Substitutions in a nanobody modelled against a MarR-type protein

The target was an HTH marR-type domain-containing protein from Eubacteriales: MDNVINEKILEELATIRKLLTVLSQDKLLDFNEQISNRYLTTEQRKKMYDLFDGTKSLKEIATEVNTSSEAVRLFAVSLEKAGLIEYIYNSKAKCPKRLF

The starting nanobody, numbered sequentially along its chain, was: EVQLVESGGGLVQPGGSLRLSCAASGRASGLLDMAWFRQAPGQEREFVAGISWGGASTLYADSVRGRFTNSRDNSKNTLYLQMNSLRAEDTAVYYCAATALYGFYVNPSPDYYFYWGQGTLVTVSS

All structures and substitution effects were predicted by computation, and none was measured experimentally.

The first mutant combined Arg27 to Ile in the binder's CDR1 with Tyr115 to Ala in CDR3. Arg27 had formed salt bridges with target Asp26 and Asp30 and lain against Leu29, while Tyr115 had rested on target Gln25. The modelled interface deteriorated, and the nanobody could no longer be placed reliably. Lost charge pairing, lost aromatic packing or both could have been responsible.

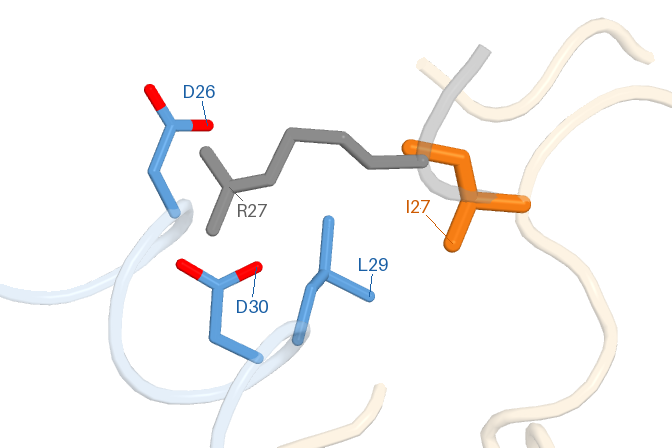
Arg27 to Ile near target Asp26, Leu29 and Asp30, with the old side chain gray, the new one orange and target residues blue. Each close-up shows one of several predicted models, with close polar atoms joined by dashes; some don't hold up in repeat predictions, and the text doesn't count them.

The next substitution was Leu32 to Gln in CDR1, where the leucine had touched the target's Asn32. It was computed to be favorable and entered the parent sequence. Glutamine kept that contact and added a hydrogen bond to target Arg98, suggesting that an amide suited these polar neighbors better than a hydrocarbon.

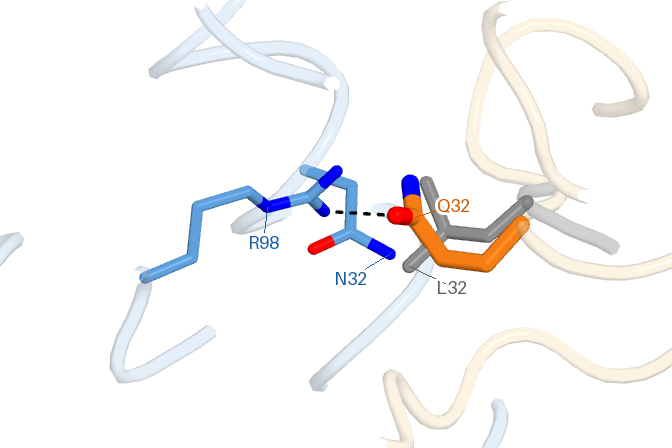
Leu32 to Gln, with target Asn32 and Arg98.

Also in CDR1, Ser29 to Ala removed a hydroxyl that hydrogen bonded to target Glu33. The modelled interface was essentially unchanged, and serine stayed. Alanine still touched Glu33, so the hydrogen bond apparently added little.

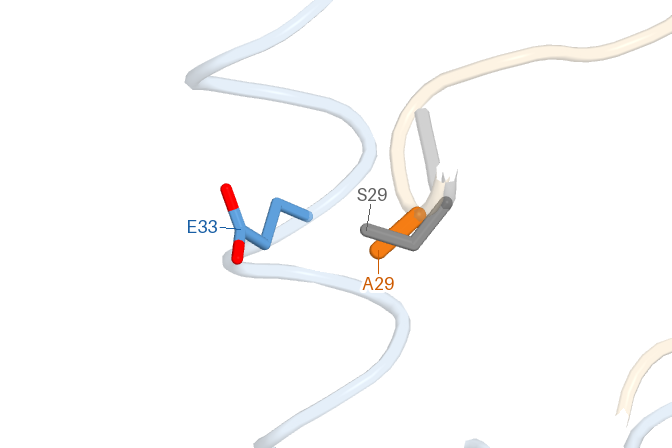
Ser29 to Ala beside target Glu33.

In CDR2, Trp53 to Leu replaced a large ring lying against target Leu40 and Lys46. The modelled interface improved, and this mutant became the parent sequence. Leucine retained only the Lys46 contact, while the binder's framework Asn74 gained a hydrogen bond to target Glu43. The smaller hydrophobic side chain may have let this edge of the nanobody settle closer.

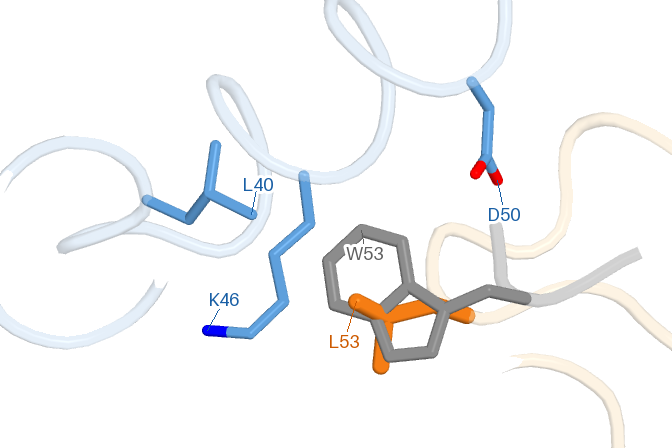
Trp53 to Leu, with target Leu40, Lys46 and Asp50.

Arg27 to Asn followed in CDR1, where the arginine now touched target Leu29 and paired with Asp30 and Glu33. The substitution was computed to be neutral and was not kept. Asparagine packed against Leu29 and Glu33 and hydrogen bonded to both carboxylates, so a neutral donor seemed able to stand in for the positive charge.

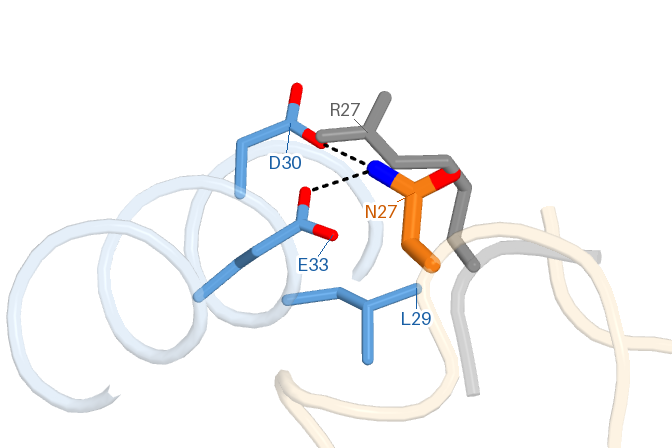
Arg27 to Asn among target Leu29, Asp30 and Glu33.

Another mutant paired Gly30 to Glu in CDR1 with Ala56 to Phe in CDR2. The glycine backbone had hydrogen bonded to target Asn32 and the alanine backbone to target Asp50, with the alanine also touching Asp50 and Leu51. The pair was computed to be unfavorable and was dropped. Both backbone bonds survived, and Phe56 met target Lys47 and Leu51, but Glu30 lay against target Leu29 and the like-charged Glu33. Among other shifts, binder Ser29 lost its bond to Glu33 and binder Leu53 left target Lys46. Charge repulsion and added bulk were both plausible causes.

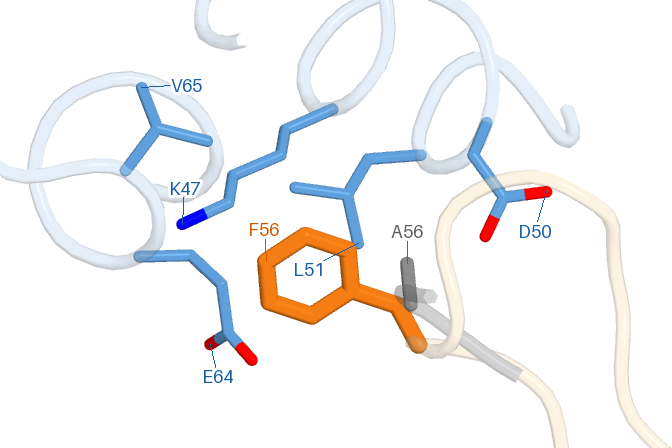
Ala56 to Phe, with target residues including Lys47, Asp50 and Leu51.

Gln32 to Leu in CDR1 was then combined with Leu53 to Gln in CDR2. Gln32 had contacted target Asn32 and Arg98, and Leu53 had leaned on target Lys46. The modelled interface deteriorated sharply, leaving no trustworthy binding arrangement, and the parent sequence stood. Since Leu32 had been tolerated in the starting design, a polar residue at 53 probably contributed, although it was never tested alone.

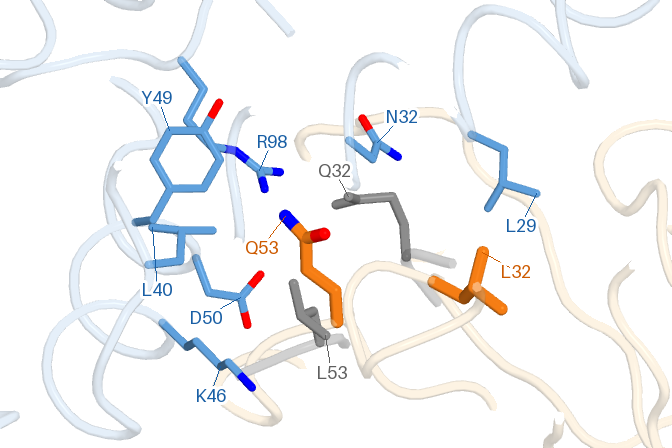
Leu53 to Gln and Gln32 to Leu, with target residues including Asn32, Lys46, Asp50 and Arg98.

In CDR3, Phe104 to Asn removed a ring that sat against target Asp53 and Lys97. The modelled interface held about level, and phenylalanine was retained. Asparagine only grazed those residues, implying that the aromatic contact was dispensable.

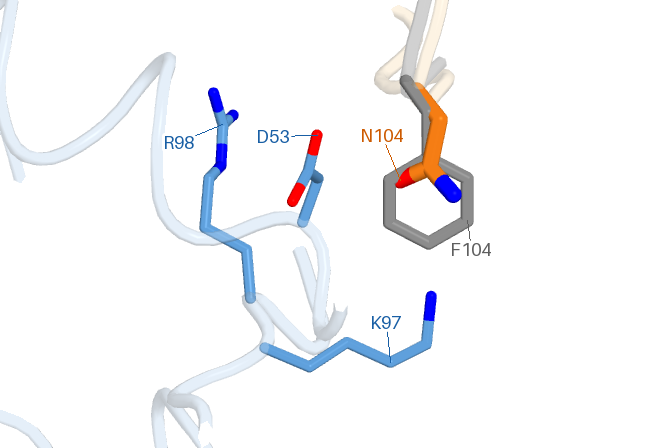
Phe104 to Asn near target Asp53, Lys97 and Arg98.

Next door, Tyr105 to Phe altered a residue that just brushed target Asp53. This was computed to make no real difference and was left out. Phenylalanine had no persistent target contact, consistent with a peripheral position where the hydroxyl did little.

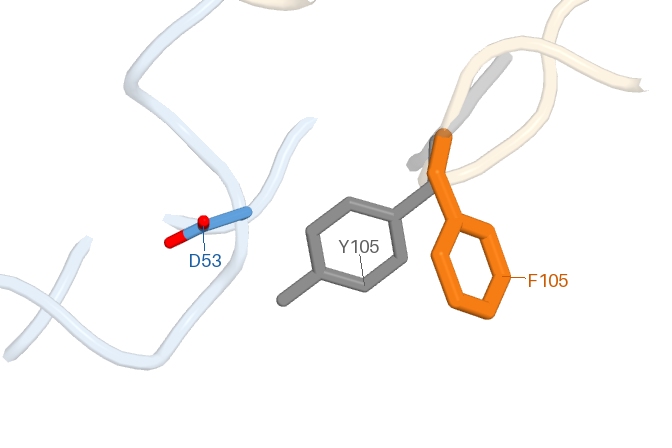
Tyr105 to Phe, with target Asp53.

Gly30 to Asn in CDR1 came together with Tyr115 to Trp in CDR3. Gly30 had made its backbone bond to target Asn32, and Tyr115 had lain on target Gln25 and Leu29. The modelled interface deteriorated, so neither was kept. Those contacts persisted, and Asn30 also touched target Leu29 and Glu33. However, binder Ser29 and Gln32 lost their hydrogen bonds to target Glu33 and Arg98, even as binder Tyr102 and Gly103 gained bonds to target Asp50 and Arg98. Both mutants with a side chain at 30 had lost the Ser29 bond, hinting that glycine helped CDR1 fit, though each carried another substitution.

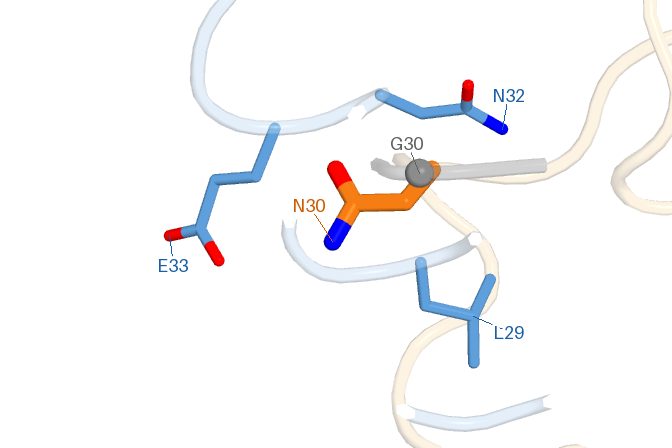
Gly30 to Asn, with target Leu29, Asn32 and Glu33.

Asp111 to Glu lengthened a CDR3 side chain that formed a salt bridge with target Lys18. The computed effect was neutral, and aspartate remained. Glutamate made the same bridge, presumably because the flexible lysine could accommodate either length.

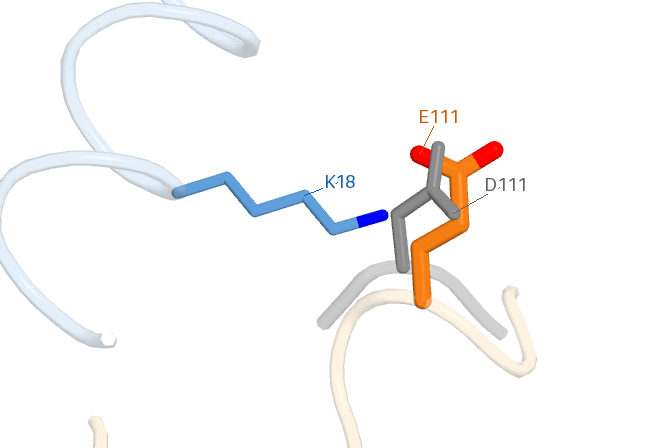
Asp111 to Glu beside target Lys18.

Tyr102 to Leu replaced a CDR3 ring resting on target Arg98 and Phe100. The modelled interface fared about the same, and tyrosine stayed. Leucine touched only Phe100, binder Gln32 lost its bond to Arg98, and binder Ala100 left target Leu28. Arg98 instead engaged the binder's Gly103 backbone and Phe104, which may have offset the losses.

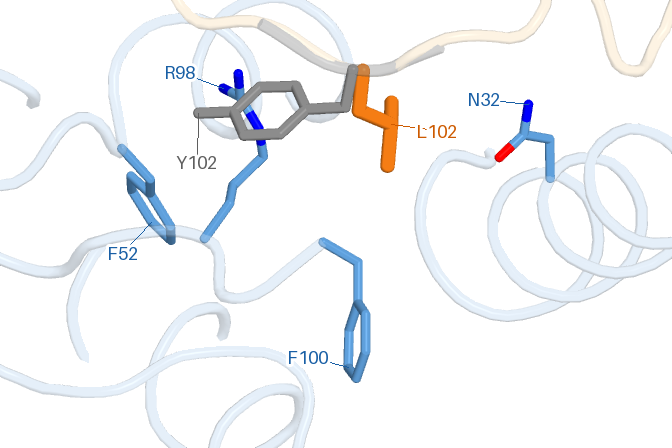
Tyr102 to Leu among target Asn32, Phe52, Arg98 and Phe100.

Within CDR3, Ala100 to Pro was paired with Phe114 to Leu. Ala100 had touched target Leu28 and Leu29 and made a backbone hydrogen bond to Asn32, while Phe114 had covered target Thr21, Val22 and Gln25. Together they were computed to be favorable, and both joined the parent sequence. Proline kept Leu28 and the backbone bond, leucine kept Thr21 and Gln25, and binder Gln32 gained a hydrogen bond to target Asn32. Proline may have stiffened the loop, or leucine may have fitted the helix more easily, but their contributions could not be separated.

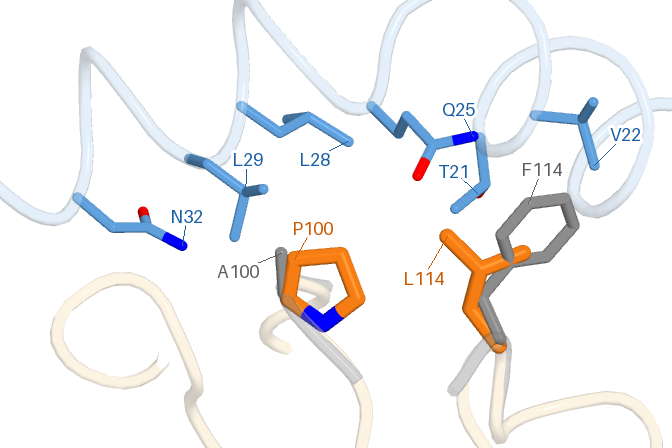
Ala100 to Pro and Phe114 to Leu, with target Thr21, Val22, Gln25, Leu28, Leu29 and Asn32.

Tyr113 to Phe removed the hydroxyl from a CDR3 residue with no lasting target contact. The modelled interface improved, and the substitution was carried forward. Phenylalanine made no lasting contact either, and binder Gln32 lost its recent hydrogen bond to target Asn32. The contacts did not explain the gain.

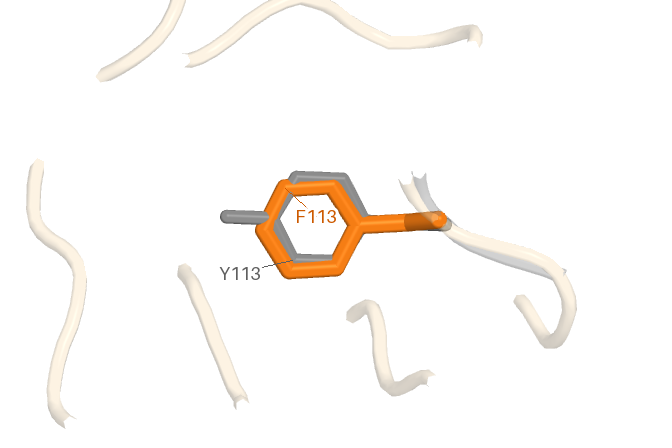
Tyr113 to Phe, with no target residue close enough to be drawn.

Gln32 to Asn shortened the CDR1 side chain that touched target Asn32 and hydrogen bonded to Arg98. It was computed to be unfavorable, and glutamine was retained. Asparagine scarcely reached either partner. Taken with the leucine comparison, this suggested that the position needed both an amide and enough length to deliver it.

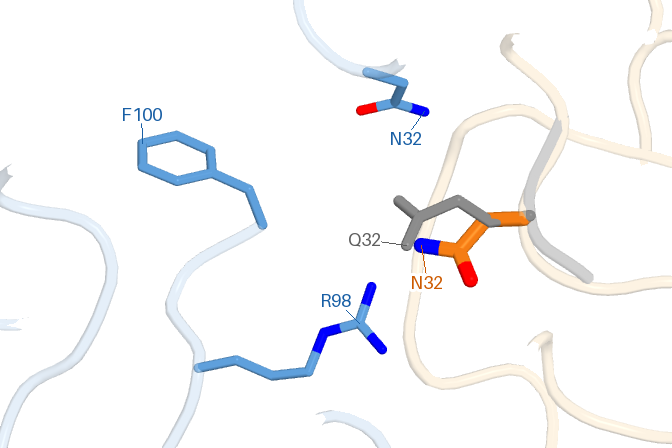
Binder Gln32 to Asn, with target Asn32, Arg98 and Phe100.

In CDR2, Ser57 to Lys replaced a residue in only glancing contact with target Asp50. The modelled interface improved, and lysine was kept. It lay against target Asp53 and formed a salt bridge with it, which probably outweighed repulsion from nearby target Lys56. Binder Tyr102 also gave up target Phe100 to pack against Asp50 and hydrogen bond to its backbone.

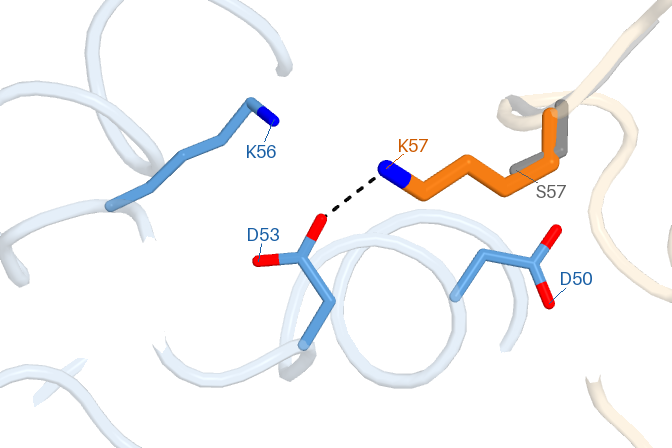
Ser57 to Lys near target Asp50, Asp53 and Lys56.

That mutant was the best design overall, carrying Leu32 to Gln, Trp53 to Leu, Ser57 to Lys, Ala100 to Pro, Tyr113 to Phe and Phe114 to Leu. Its interface was modelled with confidence and computed to be far more favorable than the starting one.

Its sequence was: EVQLVESGGGLVQPGGSLRLSCAASGRASGLQDMAWFRQAPGQEREFVAGISLGGAKTLYADSVRGRFTNSRDNSKNTLYLQMNSLRAEDTAVYYCAATPLYGFYVNPSPDYFLYWGQGTLVTVSS

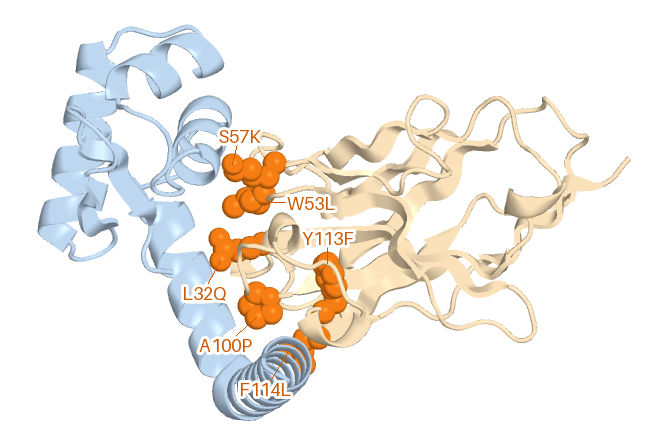
The whole final complex, with the target pale blue, the binder pale orange and side chains that differ from the start as orange spheres.

Overall, the predictions favored a binder with polar groups long enough to reach the target's charged residues: glutamine at 32 for target Arg98 and lysine at 57 for target Asp53. At 53 they favored leucine over tryptophan against target Lys46. Binder Ser52 and the backbone of the small residues at 54 to 56 held target Asp50, while the Gly30 backbone held target Asn32. At 27, either arginine or asparagine served the acidic patch around target Asp30. Binder Pro100, Leu101, Leu114 and Tyr115 covered the target's helical surface from Arg17 to Leu28, with proline at 100 and leucine at 114 favored as a pair, and phenylalanine at 113 favored for no evident reason. Binder positions 29, 102, 104, 105 and 111 tolerated the substitutions tried.

The predictions argued against a shorter or nonpolar side chain at binder position 32. On the weaker evidence of paired substitutions, they also disfavored adding a side chain at 30, placing isoleucine at 27, glutamine at 53 or a bulky ring at 56, and exchanging Tyr115 for alanine or tryptophan.